Designing a minibinder against ribosomal protein uS8

The target is small ribosomal subunit protein uS8.

Target sequence: MSVNDPIADMLTRIRNACMARHATVSIPSSKMKLAIAQILKREGFIQDFTVQEGKPYSTIVITLKYTPDRRPVITGLKRVSKPGLRIYTKRADIPRVRGGLGLSILSTPRGVMAGHEAWQQRVGGEVLCYVW

Starting binder sequence: DDDDDEEIEEEIEEIEEEIDELYELLWYLLPKWRKLLRPPDDDPEETRIYYRLDRIIYKLIKKIDELIEEIEEIKEELEEQ

Co-folded model of the target and the binder:
């Protein structure tokens, strides 16, 4: 028996595509992954994303973003909460990634949001990942 | 000094409030700056705005780091009692 970590898979696919300087990366769709993609777009880490309906599953296609000197805008990603080890934080302890340059993404009772959004809304949650 | 612990704690709280205000500004600016990371043949005006934001963001982070260090120094002085 094995337990998959779909969020870790998403992050690995994005990391590998950035390292290879691919224009896009395809990720099997889910509500959680869509919420993460929306946050990445809103925060300026990716150019855009679309959902391609298909059989047997829909696919999120992320358009990756690069600087003019061809460095990826996403320089790192870390899976924080994992199956078997969930990491939770209170509002006061929401981590500030890379001195504030990075992003934490949380699953909260009010939805999946950026750490700074959770801080402003005074909610805590499960820390899903960091992006910088 | 020992009698002034409440005043010192209030000073720390004021610095923490300043740090929070600086982070709110930083969180406002970062997505805008990241969205200006330009493709080739960019608008020269957007390029100028990008570098202006880059310098502002750098200064914000540096100021936040200085304030955090100030809090650490104040806390160390309290512990040396």
């Amino acid at each position: 028996m094995s337990v998959n970590d779909p969020i870790a898979d998403m992050l690995t696919r994005i990391r590998n595509a950035c390292m290879a300087r691919h224009a896009t990366v395809s990720i099997p769709s889910s509500k959680m992954k869509l919420a993460i993609a929306q946050i990445l777009k809103r925060e300026g880490f990716i150019q855009d994303f679309t959902v391609q309906e298909g059989k047997p599953y829909s696919t999120i296609v992320i358009t990756l973003k690069y600087t003019p000197d061809r460095r990826p805008v996403i320089t790192g990603l870390k899976r924080v909460s994992k199956p078997g080890l969930r990491i939770y934080t209170k509002r006061a302890d929401i981590p500030r990634v890379r001195g504030g340059l990075g992003l934490s993404i949380l699953s909260t009772p009010r939805g999946v949001m950026a750490g700074h959004e959770a801080w402003q809304q005074r909610v805590g949650g499960e820390v899903l990942c960091y992006v910088w | 000094d020992d009698d002034d612990d409440e005043e010192i704690e209030e000073e720390i709280e004021e610095i923490e409030e300043e740090i929070d205000e600086l982070y709110e500004l930083l969180w406002y600016l970062l997505p805008k700056w990241r969205k200006l990371l330009r493709p080739p043949d960019d608008d020269p005006e957007e390029t100028r705005i990008y570098y202006r934001l880059d310098r502002i963001i750098y200064k914000l982070i540096k100021k936040i780091d200085e304030l955090i260090e100030e809090i650490e120094e104040i806390k160390e002085e309290l512990e040396e009692q």

All structures and binding effects described here come from computed predictions, and none has been measured.

1. The first swap is Trp27Lys, in the binder's first helix, where the tryptophan rests against target His116 and Trp119. Compared with the starting sequence, our working design, predicted binding is far weaker. The variant cannot be placed reliably on the target. A flexible, charged lysine may be a poor substitute here for a broad ring lying against two aromatic side chains. Trp27 stays.

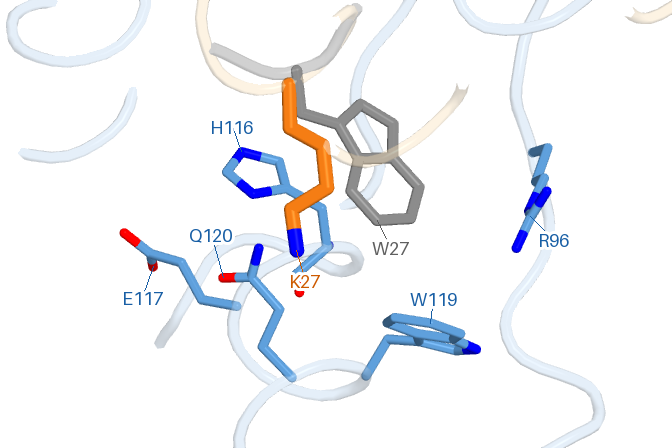
Trp27Lys overlaid on the working design's pose, with the old side chain in gray, the new one in orange and target residues, including His116 and Trp119, in blue. Dashes in these pictures mark polar contacts in a single prediction; a bond that most other predictions lack is treated as absent in the text.

2. Arg34Ala shortens a first-helix arginine that forms a salt bridge with target Glu43 and hydrogen bonds to the backbone of target Glu43 and Leu101. It also lies against target Gly44 and Phe45, while its own backbone bonds to target Lys65. For binding to the target, the swap is predicted to be highly detrimental. No dependable complex emerges, plausibly because a methyl group supplies neither the charge nor the hydrogen bond donors of arginine.

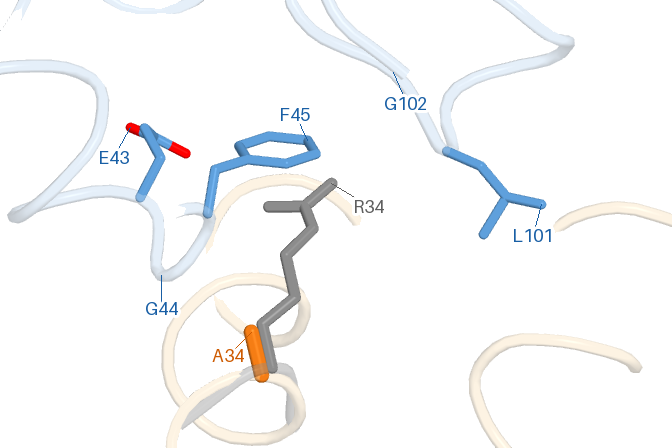
Arg34Ala overlaid on the working design's pose, near target Glu43, Phe45 and Leu101.

3. Arg34Tyr puts a large aromatic residue into the same network around target Glu43 and Leu101. With this swap, modelled binding suffers badly, and the binder's position is uncertain. Bulk and a hydroxyl group apparently cannot replace a positive group that donates several hydrogen bonds. Arg34 stays.

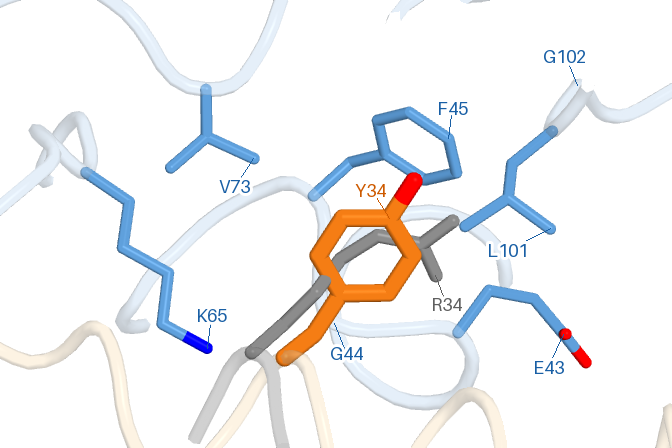
Arg34Tyr beside target Glu43, Phe45, Lys65 and Leu101.

4. Leu30Gln + Arg34Asn + Lys35Gln puts amides at three first-helix positions, which touch target Leu101, the Glu43 region and Gly44, respectively. This design is flagged as probably binding far more loosely than the working design. Its contacts cannot be assigned. Losing Arg34 could be enough to explain the result, so the other two swaps cannot be judged.

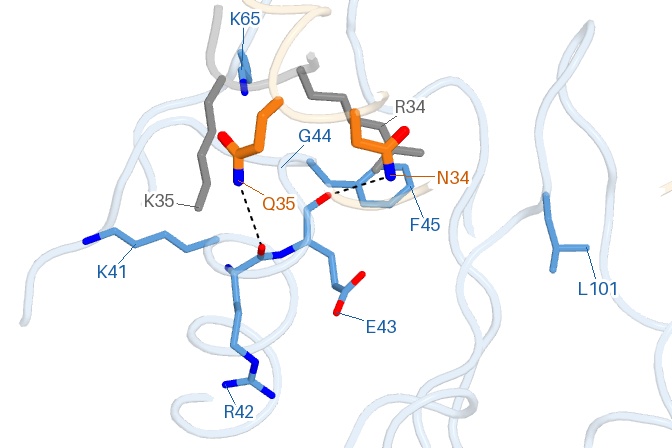
Arg34Asn and Lys35Gln near target Glu43, Gly44 and Lys65.

5. Leu26Glu changes a first-helix leucine that sits against Gly100 in a target loop. Against the working design, predicted binding is much weaker, with no well-defined docking position. Glycine leaves the target's backbone open to close packing, and pressing a carboxylate there probably costs it water without offering a charged partner. Leu26 stays.

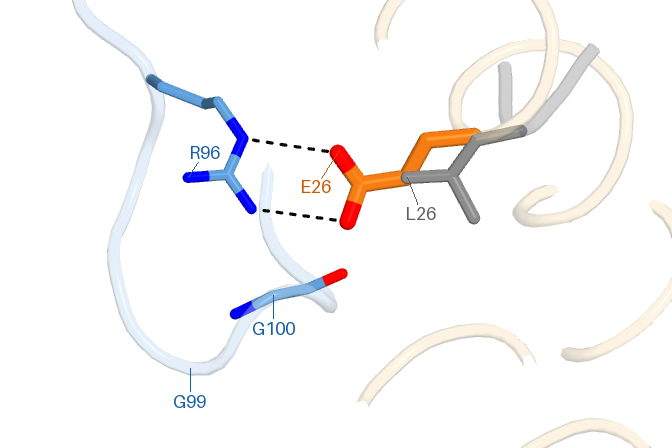
Leu26Glu with target Arg96, Gly99 and Gly100.

6. Leu26Gln + Pro31Tyr + Arg38Met alters first-helix residues that meet target Gly100, Glu43 and Pro68, respectively. For predicted binding, the combination is strongly detrimental, and no trustworthy arrangement is found. Added polarity at position 26 could be responsible, as could a bulky ring replacing the proline that shapes the helix, but the effects are not separated.

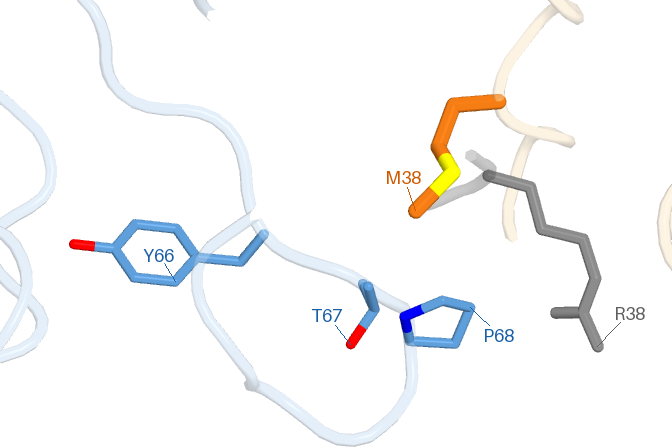
Arg38Met overlaid on the working design's pose, beside target Tyr66, Thr67 and Pro68.

7. Asp20Gln + Trp27Asp + Arg34Leu replaces the tryptophan and arginine examined above, along with first-helix Asp20, which pairs with target Arg96 and touches target Trp119. Here computed binding suffers heavily, and the model cannot settle on a complex. The likely cause is the joint loss of aromatic packing and the arginine's polar network, which obscures any effect at position 20.

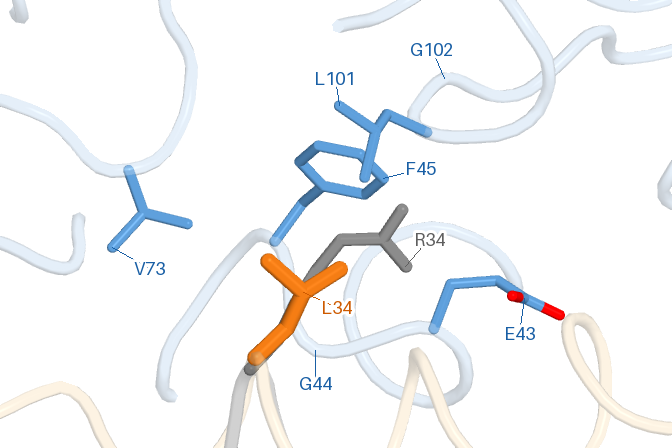
Arg34Leu overlaid on the working design's pose, near target Glu43, Phe45 and Leu101.

8. Tyr23Glu + Leu30Lys + Arg34Lys changes first-helix residues that contact target Arg96, Leu101 and the Glu43 region, respectively. The prediction flags this design as probably much looser than the working design, and leaves its interface unresolved. Lysine keeps the charge at position 34 but lacks arginine's flat array of hydrogen bond donors. The new charges at 23 and 30 may also hurt. The starting sequence remains the working design.

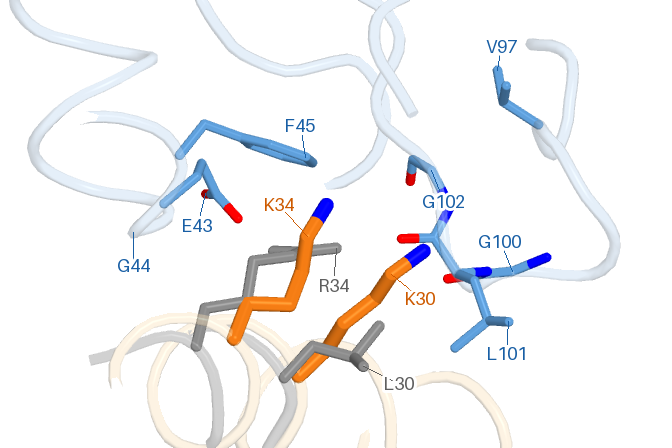
Arg34Lys and Leu30Lys overlaid on the working design's pose, near target Glu43, Gly100 and Leu101.

9. Asp20Ser + Arg38Ala + Tyr50Phe trims the aspartate paired with target Arg96, the arginine lying on target Pro68, and a second-helix tyrosine with no lasting target contact. Versus the working design, predicted binding is stronger, and all three swaps carry forward. Binder Ser20 grazes target Ile94 and Trp119, and binder Ala38 rests on target Lys65. Binder Trp27 and Pro39 gain contacts with target Ile94 and Pro68, respectively. Smaller side chains may let the helix settle closer, though no single swap can take the credit.

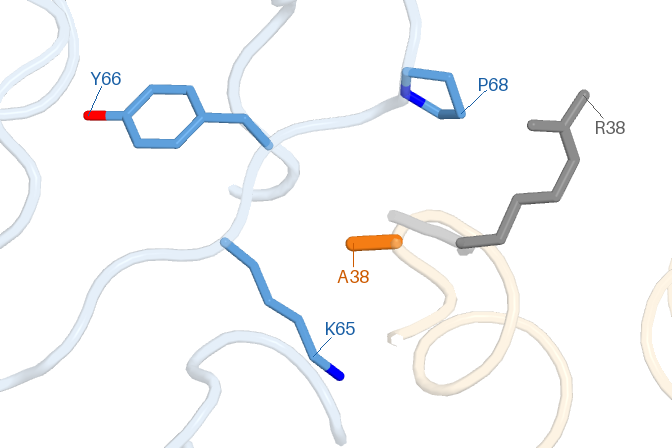
Arg38Ala with target Lys65, Tyr66 and Pro68.

10. Trp27Lys is now made in the new working design, where the tryptophan contacts target Ile94, Pro95, His116 and Trp119. For binding, it is predicted to be very detrimental, and the binder has no reliable placement. Lysine presumably cannot cover this largely nonpolar patch as the ring does. The swap is dropped.

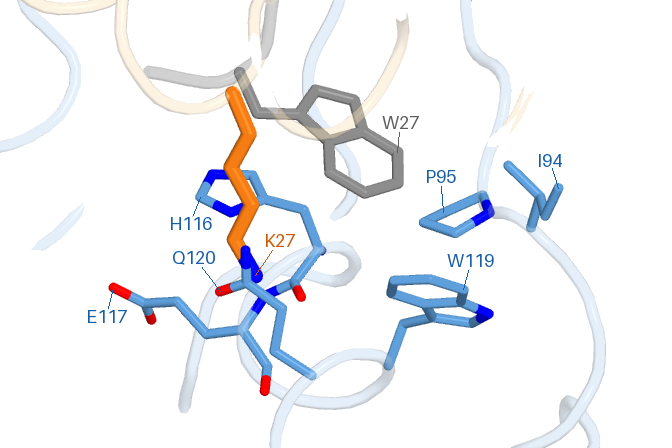
Trp27Lys overlaid on the working design's pose, among target Ile94, Pro95, His116 and Trp119.

11. Leu30Phe + Ile64Gln + Asp65Glu involves both helices. Binder Leu30 touches target Leu101, while in the second helix Ile64 brushes target Arg96 and Asp65 forms a salt bridge with it. With these swaps, predicted binding suffers greatly, and no clear complex results. The ring may crowd the target loop, or the longer acid may misalign the salt bridge, since keeping a residue's chemical class does not preserve its fit.

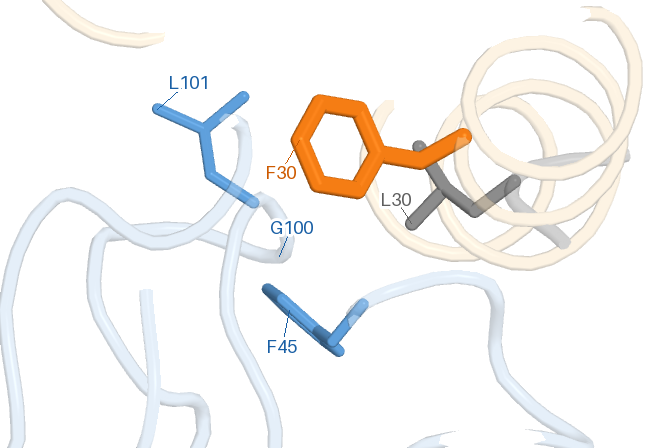
Leu30Phe near target Phe45, Gly100 and Leu101.

12. Glu24Asp + Ile57Ala + Asp65Pro changes a first-helix glutamate lying on target Trp119, a second-helix isoleucine skimming target Leu101, and the aspartate paired with target Arg96. This set is flagged as probably binding far more loosely than the working design. Its geometry is uncertain. Proline is a reasonable suspect because it removes the charge and tends to disrupt helices, but it is not tested alone.

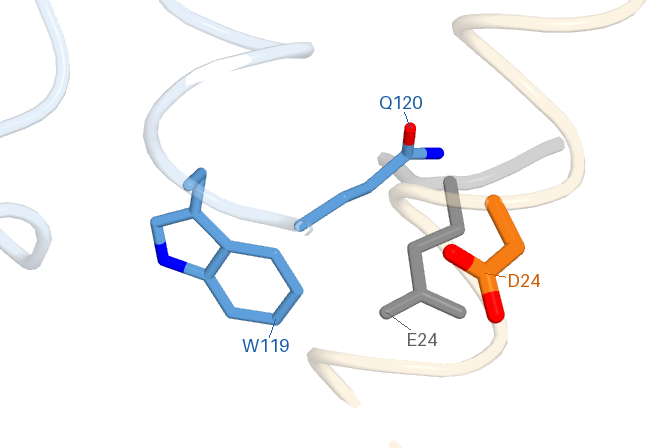
Glu24Asp beside target Trp119 and Gln120.

13. Tyr23Phe + Leu30Met + Pro31Lys starts with a tyrosine that touches target Ile94 and hydrogen bonds to target Arg96. The leucine and proline meet target Leu101 and Glu43, respectively. Relative to the working design, computed binding is far weaker, with no credible contacts to inspect. The missing hydroxyl, altered packing or a change in helix shape could each contribute.

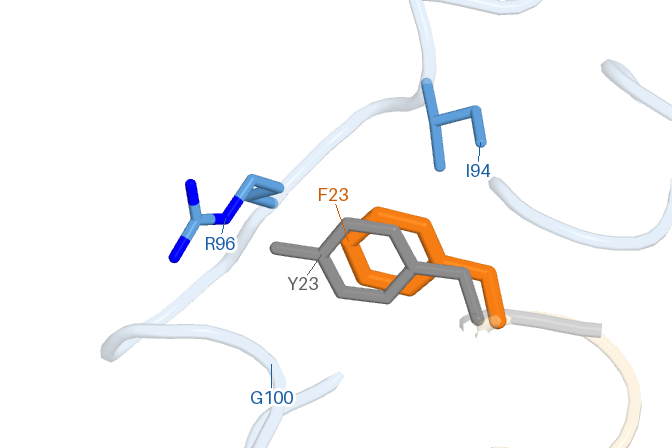
Tyr23Phe with target Ile94, Arg96 and Gly100.

14. Tyr23His + Ala38Gly + Pro39Ile changes that same tyrosine, the alanine against target Lys65, and a binder loop proline against target Pro68. For modelled binding, the trio is severely detrimental and is set aside. Binder His23 keeps the hydrogen bond to target Arg96, but neither it nor binder Trp27 retains packing against target Ile94. The new glycine only skims target Lys65 through Thr67, and the isoleucine just reaches target Pro68. Looser packing in both areas may explain the loss.

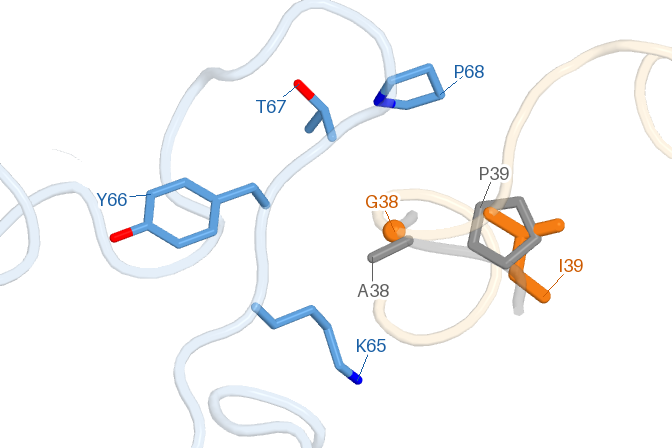
Ala38Gly and Pro39Ile along target Lys65, Tyr66, Thr67 and Pro68.

15. Pro39Val changes only the loop proline that rests on target Pro68. With this swap, predicted binding improves, and Val39 joins the working design. The valine makes only glancing contact with target Pro68, so the contacts do not explain the gain.

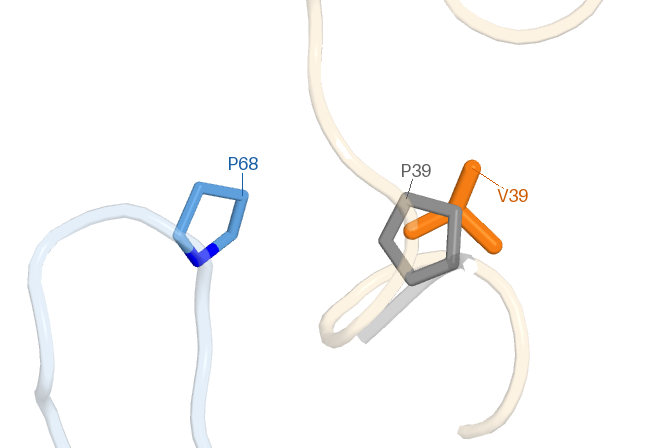
Pro39Val next to target Pro68.

16. Trp27Lys + Leu37Met + Ile61Asn replaces the tryptophan covering target Ile94, Pro95, His116 and Trp119, a first-helix leucine on target Val73, and a second-helix isoleucine on target Leu101. This design is flagged as probably binding more tightly than the working design, and all three swaps are kept. Binder Lys27 touches target His116 and hydrogen bonds to target Gln120, while Met37 keeps the contact with target Val73. Binder Asn61 forms hydrogen bonds with target Arg96, including through backbone, and lies against target Gly99 and Gly100. Elsewhere, binder Glu16 gains salt bridges to target Arg91 and Arg122 and contact with target Trp119. Binder Ser20, Tyr23 and Leu30 lose their packing against target Trp119, Ile94 and Leu101, respectively. Since Trp27Lys alone fares badly twice, its companions or the earlier Val39 may allow a shifted interface that accommodates lysine.

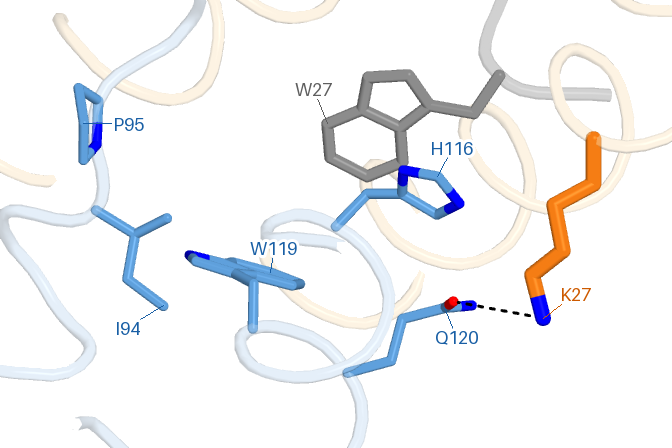
Trp27Lys among target Ile94, Pro95, His116, Trp119 and Gln120.

17. Glu24Gln removes the charge from a first-helix residue that now hydrogen bonds to target Gln120. Against the working design, predicted binding is weaker. The new glutamine hardly reaches that partner, although binder Lys27 gains a salt bridge to target Glu117. The carboxylate is probably the better hydrogen bond acceptor here, and Glu24 stays.

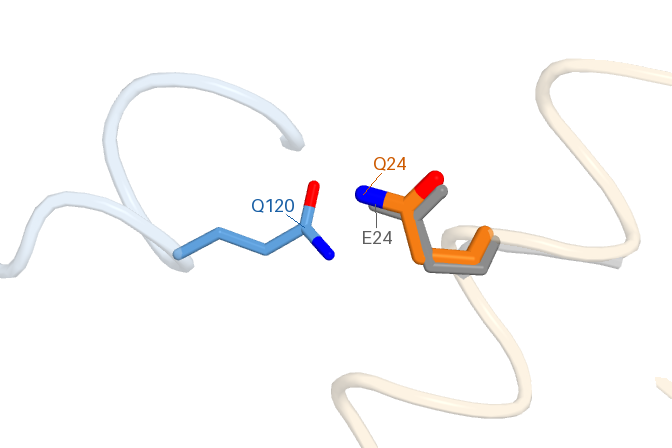
Glu24Gln beside target Gln120.

18. Lys35His changes a first-helix lysine that lightly touches target Lys65. For binding to the target, the swap is predicted to be beneficial, and it carries forward. Histidine touches the same residue just as lightly, so the contacts offer no clear explanation. A mostly neutral side chain may ease repulsion from the target's lysine.

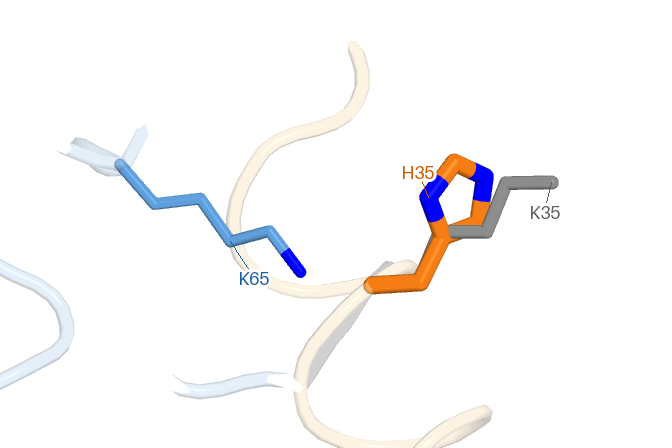
Lys35His beside target Lys65.

19. Ile57His + Glu72Lys + Leu78Ile lies in the second helix, where the isoleucine grazes target Leu101 and the other two residues make no persistent target contact. Here modelled binding suffers, and the swaps are dropped. Binder His57 sits more fully against target Leu101 and binder Tyr23 gains a hydrogen bond to target Arg96, so the contacts do not account for the decline.

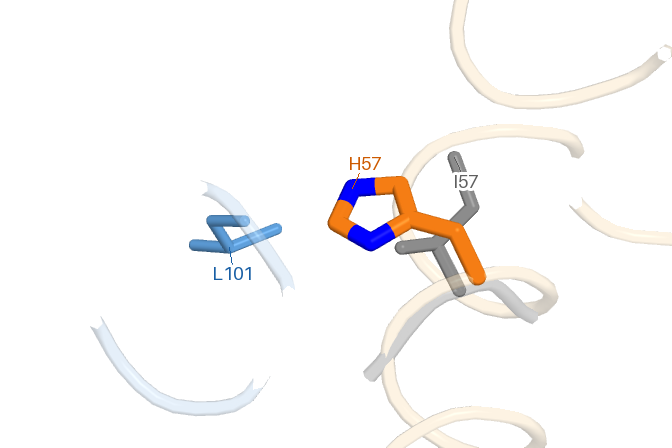
Ile57His next to target Leu101.

The best design overall is design 18, which is predicted to bind far better than the start. It carries Asp20Ser + Trp27Lys + Lys35His + Leu37Met + Arg38Ala + Pro39Val + Tyr50Phe + Ile61Asn.

Final binder sequence: DDDDDEEIEEEIEEIEEEISELYELLKYLLPKWRHLMAVPDDDPEETRIFYRLDRIIYKLNKKIDELIEEIEEIKEELEEQ

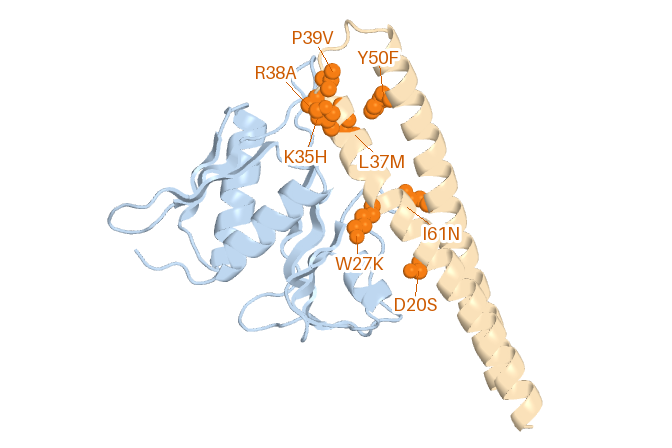
The final complex, with the target in pale blue, the binder in pale orange and side chains that differ from the start as orange spheres.

Against uS8, the predictions most consistently favor arginine at binder position 34, where it pairs with target Glu43 and bonds to the backbone of target Glu43 and Leu101. Around it, they favor largely nonpolar packing: binder Pro31, Trp33, Met37 and Ala38 meet target Glu43, Leu101, Val73 and Lys65, respectively. Binder His35 and Val39 each improve predicted binding as single swaps, despite making little contact.

Earlier in the first helix, the favored design offers an acid, Glu16, to target Arg91 and Arg122, and sets Ile19 and the ring of Tyr23 against target Trp119. Binder Ser20 and Glu24 hydrogen bond to target Gln120, with glutamate preferred to glutamine at 24. On the second helix, polar Asn61, nonpolar Ile64 and acidic Asp65 together engage target Arg96.

The predictions argue against replacing binder Arg34, placing an acid at position 26 beside target Gly100, or exchanging Trp27 for lysine on its own. Lysine at 27 is favored only in designs that also carry Met37, Val39 and Asn61, so those residues are best kept together.